Substitutions in a nanobody against ribosome-binding factor A

The target was ribosome-binding factor A from an unclassified Candidatus Omnitrophota bacterium.

Target sequence: MSQRSEQVAEELRKIISVILLEDINDPRKGFITITRIALTSDLRFARIFYSVLGDDATKENTRAVLEENAGYIRKLAAEQINMKYAIELKFELDKSIEHSFHIDEVLKKLKKNETVDES

Starting nanobody, numbered sequentially along the chain: QVQLQESGGGLVQAGGSLRLSCAASRSNLRILQVNWYRQPPGMQRELVATINSKGDTGYADSVKGRFTISRDRARNTVYLQMNSLKPEDTGVYYCNALAYDRDEGRYNFYWGQGTQVTVSS

Structure prediction before any mutation:
Amino acid sequence: MSQRSEQVAEELRKIISVILLEDINDPRKGFITITRIALTSDLRFARIFYSVLGDDATKENTRAVLEENAGYIRKLAAEQINMKYAIELKFELDKSIEHSFHIDEVLKKLKKNETVDES
Amino acid sequence: QVQLQESGGGLVQAGGSLRLSCAASRSNLRILQVNWYRQPPGMQRELVATINSKGDTGYADSVKGRFTISRDRARNTVYLQMNSLKPEDTGVYYCNALAYDRDEGRYNFYWGQGTQVTVSS
């Protein structure tokens, strides 16, 4: 969105990534990668997109850990981002990677049906 | 000047092995986590393997049992040993690190430029 909000979102991604590695010690948390952050232009709300290595049970455990620790993560992030208020955080599984692979497969099938050969 | 450097890519026949390396160009970084991503031709980049500072490792289902990520702290290098390679493993492999930069006093993400892996049938 804005230059300011993009800069804050990138700093927030670094901060949350470190918090998840260093400050969340729940063995169920799994291998979380923060893939992107969508921050509102007023800098008050952030959608935190993440991916997780593993099966559906692992993804559910990770989701639960993030929900159980959401307030704690928000507090630690607020202390590090140095703003007058804590940004509201919502963790969301990043489905774009999975959807991208699926869409590519569908597109390849459509090309196969419409053209005999692709170089 | 602070960059990650991948090496060890190349052309290999199916069933073969390669070992990729990821090293920082300077020792000013304290590495917290290293990830290996790959980008198959015409597809999005996908996470393949990860290792954190405690030595915990994780793998994508498609590579479990065939790939091993490891860290040599003495050489400040992370390796991806890739065994039983398949044509589906073809792609550009990137290393990515979350690290503390001692000179800047802050955390950053770093990327390498990528190394090509081609597995022929």

All complexes described here were modeled, and the binding outcomes are predictions drawn from those models rather than measurements.

Step 1. L98R, in the binder's CDR3, was predicted to strongly disfavor complex formation. In the starting design, which served as the first template, L98 lay against S17 and V18 on a target helix. With arginine there, the model found no reliable placement for the nanobody, so no new contacts could be read. A long, charged side chain was probably a poor match for a small, largely nonpolar patch that leucine had covered. The template kept L98.

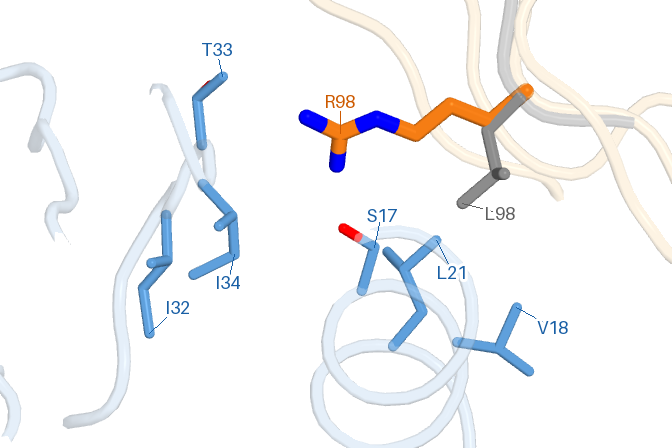
L98R laid onto the template's pose near target S17, V18 and L21, with the old side chain in gray, the new one in orange and target residues in blue. Dashes in these pictures mark polar contacts in a single prediction; the description keeps to bonds found in a majority of the models.

Step 2. G58L, in CDR2, was predicted to be highly detrimental to binding relative to the template. The binder's G58 had only grazed target F31 and L53. Leucine packed against target S51, L53 and I97, but did so with the nanobody in a different pose. Glycine has no side chain and lets a neighboring surface come close, so the added bulk may have been incompatible with the original arrangement. The substitution was dropped.

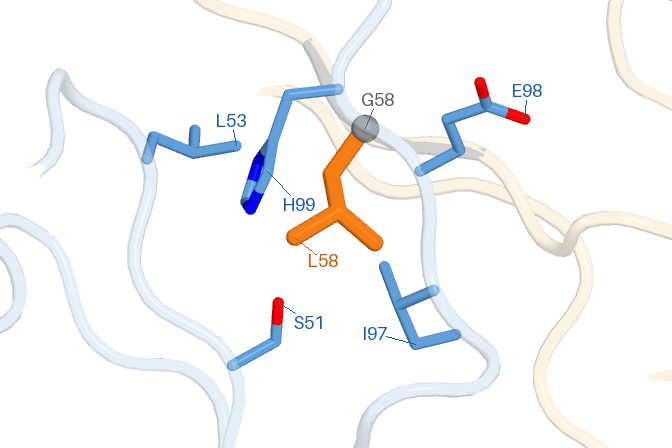
G58L near target S51, L53 and I97, with the old binder laid onto the new pose.

Step 3. R106V, in CDR3, seemed to hurt predicted binding. Neither the binder's arginine nor the valine replacing it held a persistent contact with the target, so the contacts did not explain the loss. An indirect effect on the loop's shape or overall charge was possible. R106 stayed in the template.

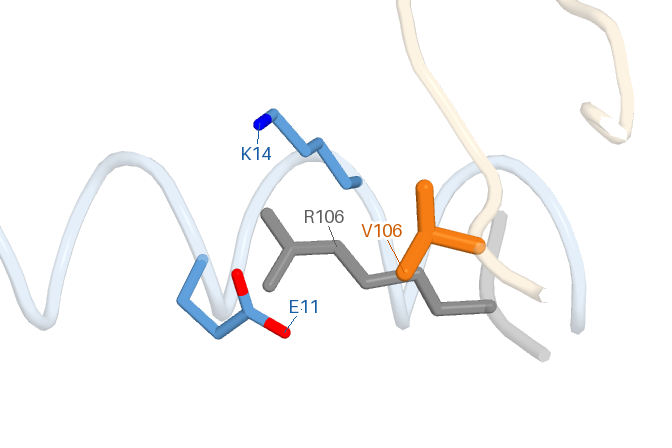
R106V, shown with target E11 and K14.

Step 4. N108E, also in CDR3, could be summed up in a word as better, according to the prediction. The binder's N108 had formed a hydrogen bond with K14 on the target helix, and glutamate turned that pairing into a salt bridge. A carboxylate can still accept hydrogen bonds from lysine while also complementing its positive charge, which was the likely source of the gain. N108E was carried into the template.

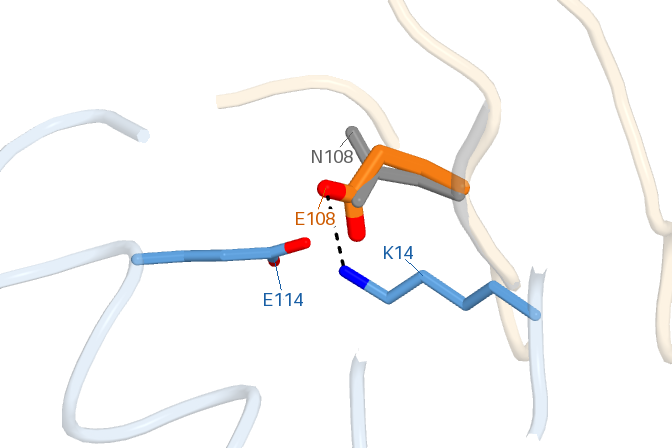
N108E with target K14 and E114, the old binder laid onto the new pose.

Step 5. L32I, in CDR1, gave a predicted affinity that trailed the template's by a wide margin. The binder's L32 had rested on the helical target residues L21 and E22. Isoleucine made only glancing contact with them, and the pose shifted. The two side chains have the same size and similar hydrophobicity, which pointed to shape as the cause: isoleucine branches next to the backbone and may have placed its bulk too far from the helix. The template kept L32.

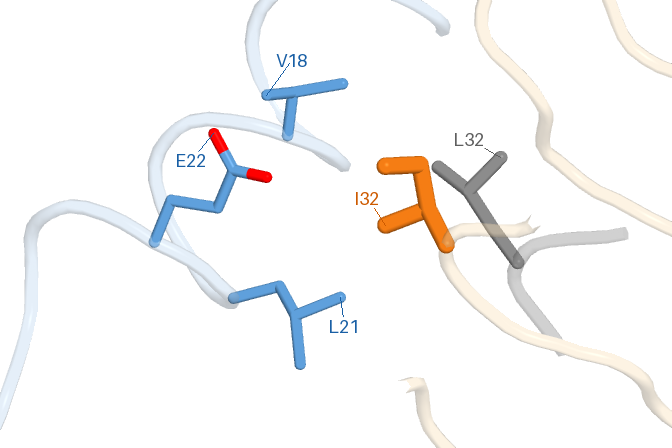
L32I beside target V18, L21 and E22.

Step 6. D56L, in CDR2, was predicted to disfavor complex formation. The binder's D56 packed against F31 in a target loop, and leucine did the same. A nonpolar side chain might seem the more natural partner for a phenyl ring, but the contacts showed no gain and did not account for the loss. Aspartate may have helped to shape CDR2 or suited a partly solvent-exposed position. It was retained.

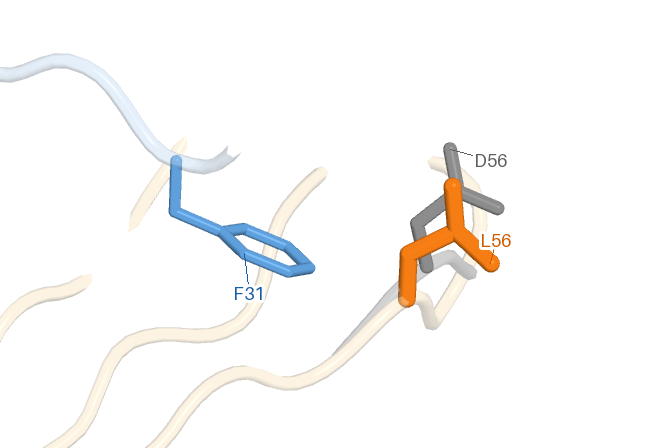
D56L next to target F31.

Step 7. L98Y was expected to be highly detrimental to binding compared with the template. The binder's leucine had covered target S17 and V18, whereas the tyrosine variant could not be placed on the target with confidence. Tyrosine offers plenty of nonpolar surface, but as a long, rigid ring with a polar tip. Together with the arginine result, this suggested a snug site with little room for anything longer than leucine. L98 remained.

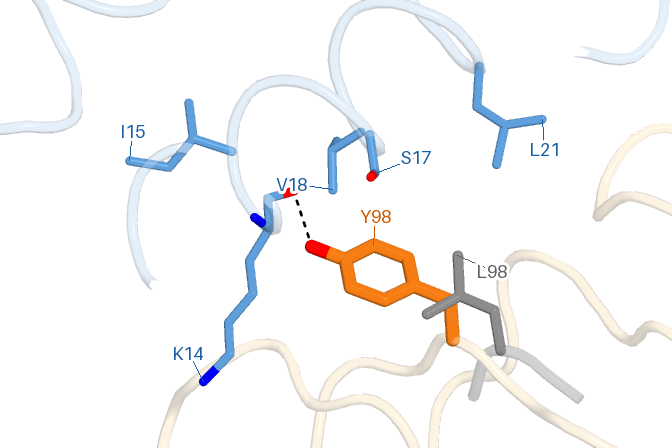
L98Y, shown with target K14, S17, V18 and L21.

Step 8. L32V, in CDR1, seemed to hurt predicted binding badly. Where the binder's leucine had packed against both L21 and E22 of the target, valine kept only L21. Valine is shorter than leucine and, like isoleucine, branches close to the backbone. Both results were consistent with a need to carry bulk farther out, toward the target helix. The template was unchanged.

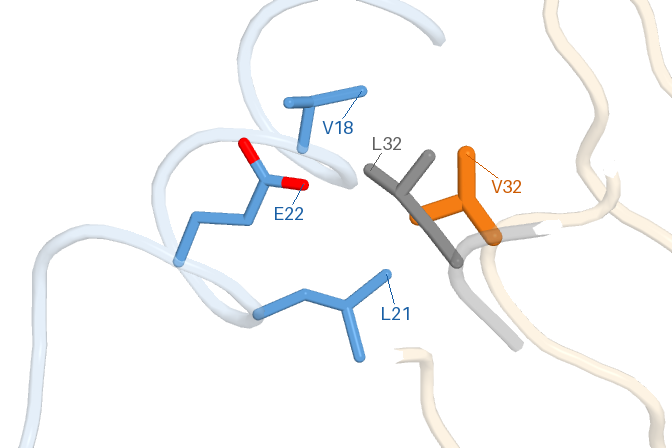
L32V beside target V18, L21 and E22.

Step 9. L98S, in short, was predicted to be much worse. Serine replaced the binder leucine that had sat on target S17 and V18, and the model again failed to settle on a dependable pose. A small polar side chain should cause no crowding, but it would leave most of that patch uncovered. With larger and smaller replacements faring equally poorly, the site appeared to depend on both the size and the nonpolar character of leucine, which was kept.

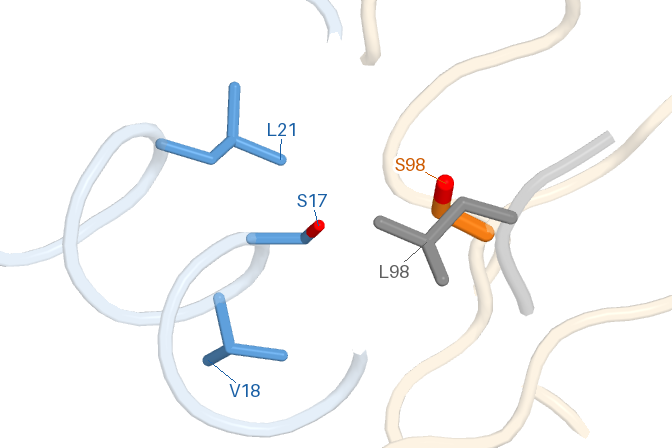
L98S, shown with target S17, V18 and L21.

Step 10. G58L, now made on the template carrying E108, gave a predicted affinity far below that template's. In place of glycine's faint contact with target F31 and L53, the binder's leucine packed against F31, S51 and L53. The pose shifted, and binder Y107 gained a hydrogen bond to target E22. As in step 2, added contacts came with a displaced nanobody and a poorer prediction, supporting the inference that the preferred pose had no room for leucine here. G58 was retained.

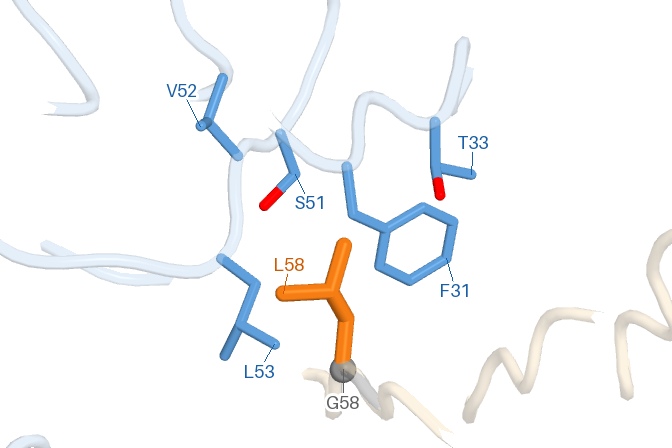
G58L near target F31, S51 and L53, with the old binder laid onto the new pose.

Step 11. L32Y, in CDR1, was predicted to favor complex formation. The binder's leucine had packed against target L21 and E22, and tyrosine packed against V18 and E22 instead. Its flat ring, set on an unbranched first carbon, plausibly reached along the helix in a way that isoleucine and valine could not. Elsewhere, a close approach between the positive charges of binder R106 and target K14 disappeared, which may also have helped. L32Y joined N108E in the template.

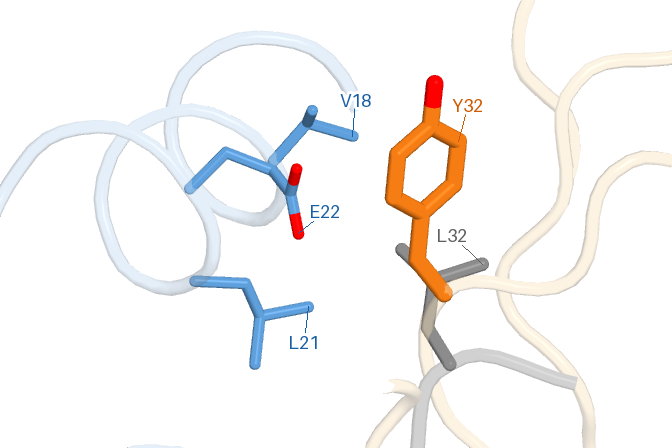
L32Y beside target V18, L21 and E22.

Step 12. D56A, in CDR2, was predicted to be detrimental to binding relative to the template. Alanine still packed against target F31, as the binder's aspartate had, so once more the contacts offered no explanation. Since both a larger and a smaller nonpolar side chain had lost ground, the polarity or charge of aspartate probably mattered in some way beyond touching the ring. D56 stayed.

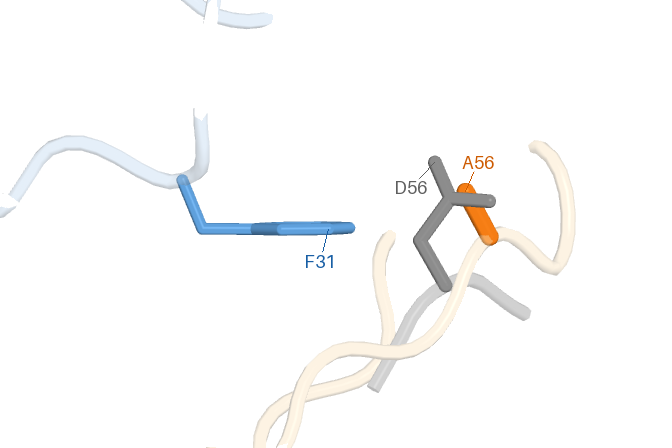
D56A next to target F31.

Step 13. Y32W, in CDR1, seemed to hurt predicted binding severely. The binder's tyrosine had lain against target V18 and E22, but tryptophan left the model without a trustworthy pose. Aromatic character alone was evidently not enough. The broader double ring may have been too large, or the tyrosine hydroxyl may have been missed. Across the variants at this position, the site seemed to reward reach only within a narrow range of shapes. The template kept Y32.

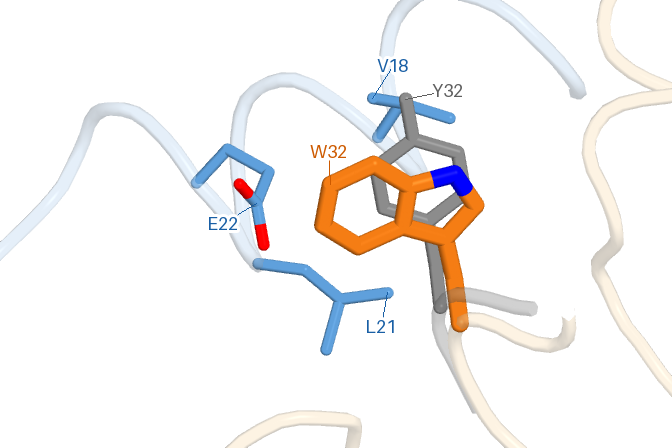
Y32W laid onto the template's pose, with target V18, L21 and E22.

Step 14. S53D, in CDR2, came down to a prediction of much worse. The binder's S53 had been in light contact with target E22, and aspartate put a second negative charge close to that glutamate. The salt bridge from binder R30 to E22 was lost, as was the packing of binder Y32 on target V18. Charge repulsion was the likely cause, and its effect appeared to spread to the CDR1 contacts in the same region. The substitution was dropped.

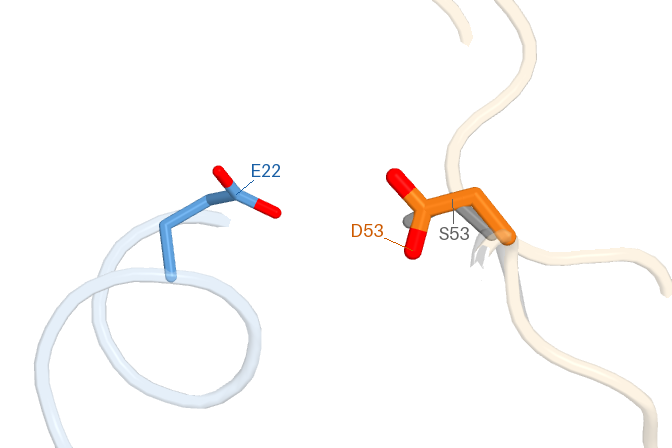
S53D beside target E22.

Step 15. T57Y, in CDR2, gave a predicted affinity that fell far short of the template's. The binder's threonine had just brushed target F31, while tyrosine found no lasting partner and the pose shifted. Binder N52 came to pack on target L21, and binder K54 formed a hydrogen bond to the L21 backbone but also approached the like-charged target K29. Meanwhile, binder Q33 lost its packing on L21, and binder L47 lost its packing on target L53. The large ring seemed to have disturbed established contacts without supplying any of its own. T57 was retained.

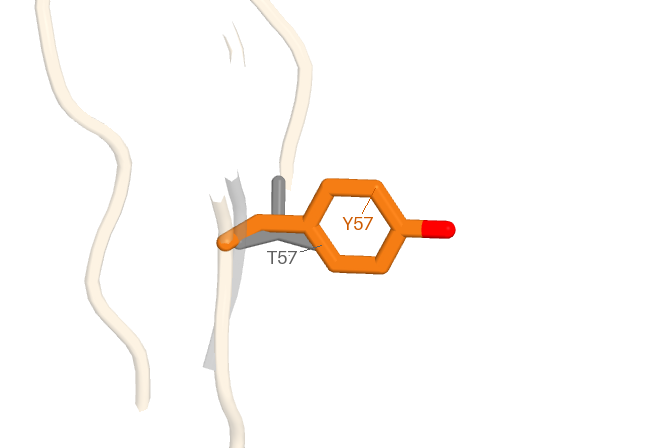
T57Y, with the old binder laid onto the new pose and no target residue close enough to be drawn.

Step 16. Q33N, in CDR1, was predicted to favor complex formation. The binder's glutamine had packed against target L21, and asparagine preserved that contact with the same amide group on a chain one carbon shorter. The pose shifted, and binder framework residue Q44 gained packing on F101 in a target loop. The shorter side chain may have let the nanobody settle more comfortably, so that the benefit arose partly away from the substituted position. Q33N was carried into the template.

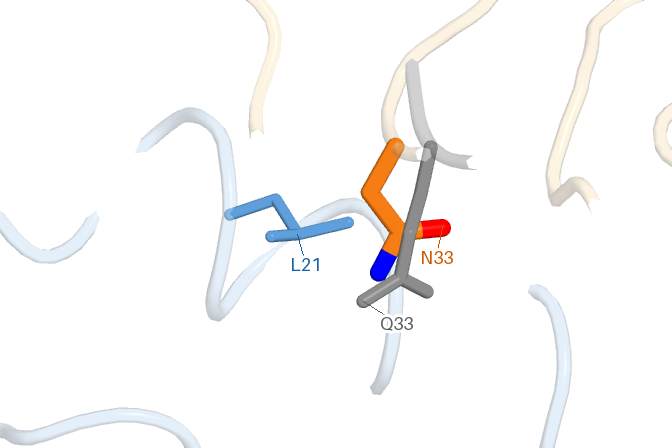
Q33N next to target L21.

Step 17. Y59I, in CDR2, was predicted to be roughly neutral for binding relative to the template. Tyrosine and isoleucine at this binder position each made only marginal contact with target L53. The pose shifted and binder Q44 lost its packing on target F101, with little net effect. This suggested that position 59 was peripheral, and also that the Q44 contact was unlikely to be the whole explanation for step 16. The template kept Y59.

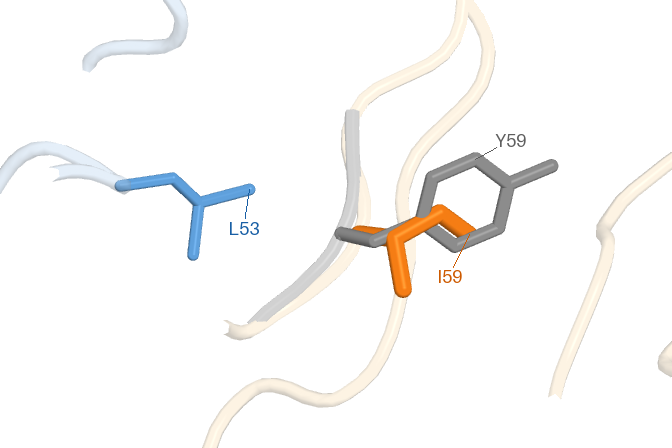
Y59I near target L53.

The best design overall was the template from step 16, carrying L32Y, Q33N and N108E. It was predicted to bind far better than the starting nanobody, and its interface was modeled with confidence.

Final sequence: QVQLQESGGGLVQAGGSLRLSCAASRSNLRIYNVNWYRQPPGMQRELVATINSKGDTGYADSVKGRFTISRDRARNTVYLQMNSLKPEDTGVYYCNALAYDRDEGRYEFYWGQGTQVTVSS

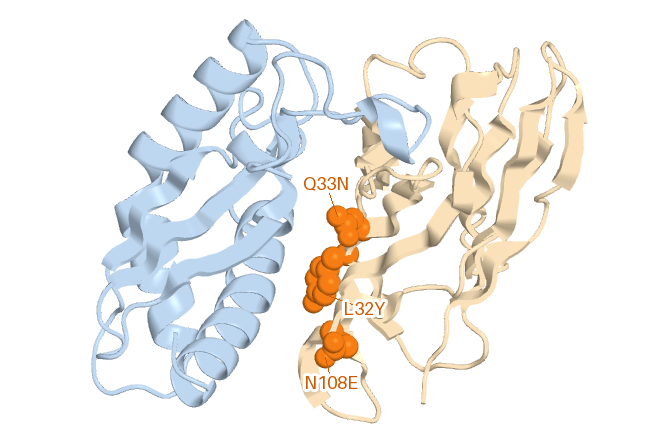
The whole final complex, with the target in pale blue, the binder in pale orange and the side chains that differ from the start as orange spheres.

The predictions favored a binder fitted closely to the target's helical face from R13 to E22. They preferred leucine at binder position 98 over target S17 and V18, tyrosine at 32 against V18 and E22, and the shorter amide of asparagine at 33 against L21. At the charged ends of this face, they favored an acidic residue at binder 108 for target K14, while target E22 was met by a salt bridge from binder R30 and a hydrogen bond from neutral S53. Binder Y107 and F109 added aromatic packing around target R13, K14 and V18, although neither was varied.

The target's loops supplied the rest of the modeled interface. Target F31 lay against binder T50 and D56, target N25 formed a hydrogen bond with binder K54, and target L53 met binder L47. Binder framework residues P40, M43 and Q44 covered the patch formed by target F101 and I103. Of these binder positions only 56 was tested, and it favored aspartate over the nonpolar alternatives.

The predictions argued against negative charge next to target E22, against bulky side chains at binder 57 and 58, and against trading binder R106 for valine. They also disfavored early-branching side chains or tryptophan at binder 32, and every replacement tried for binder L98. Overall, they favored matched charge and closely fitted shape over simply adding hydrophobic surface.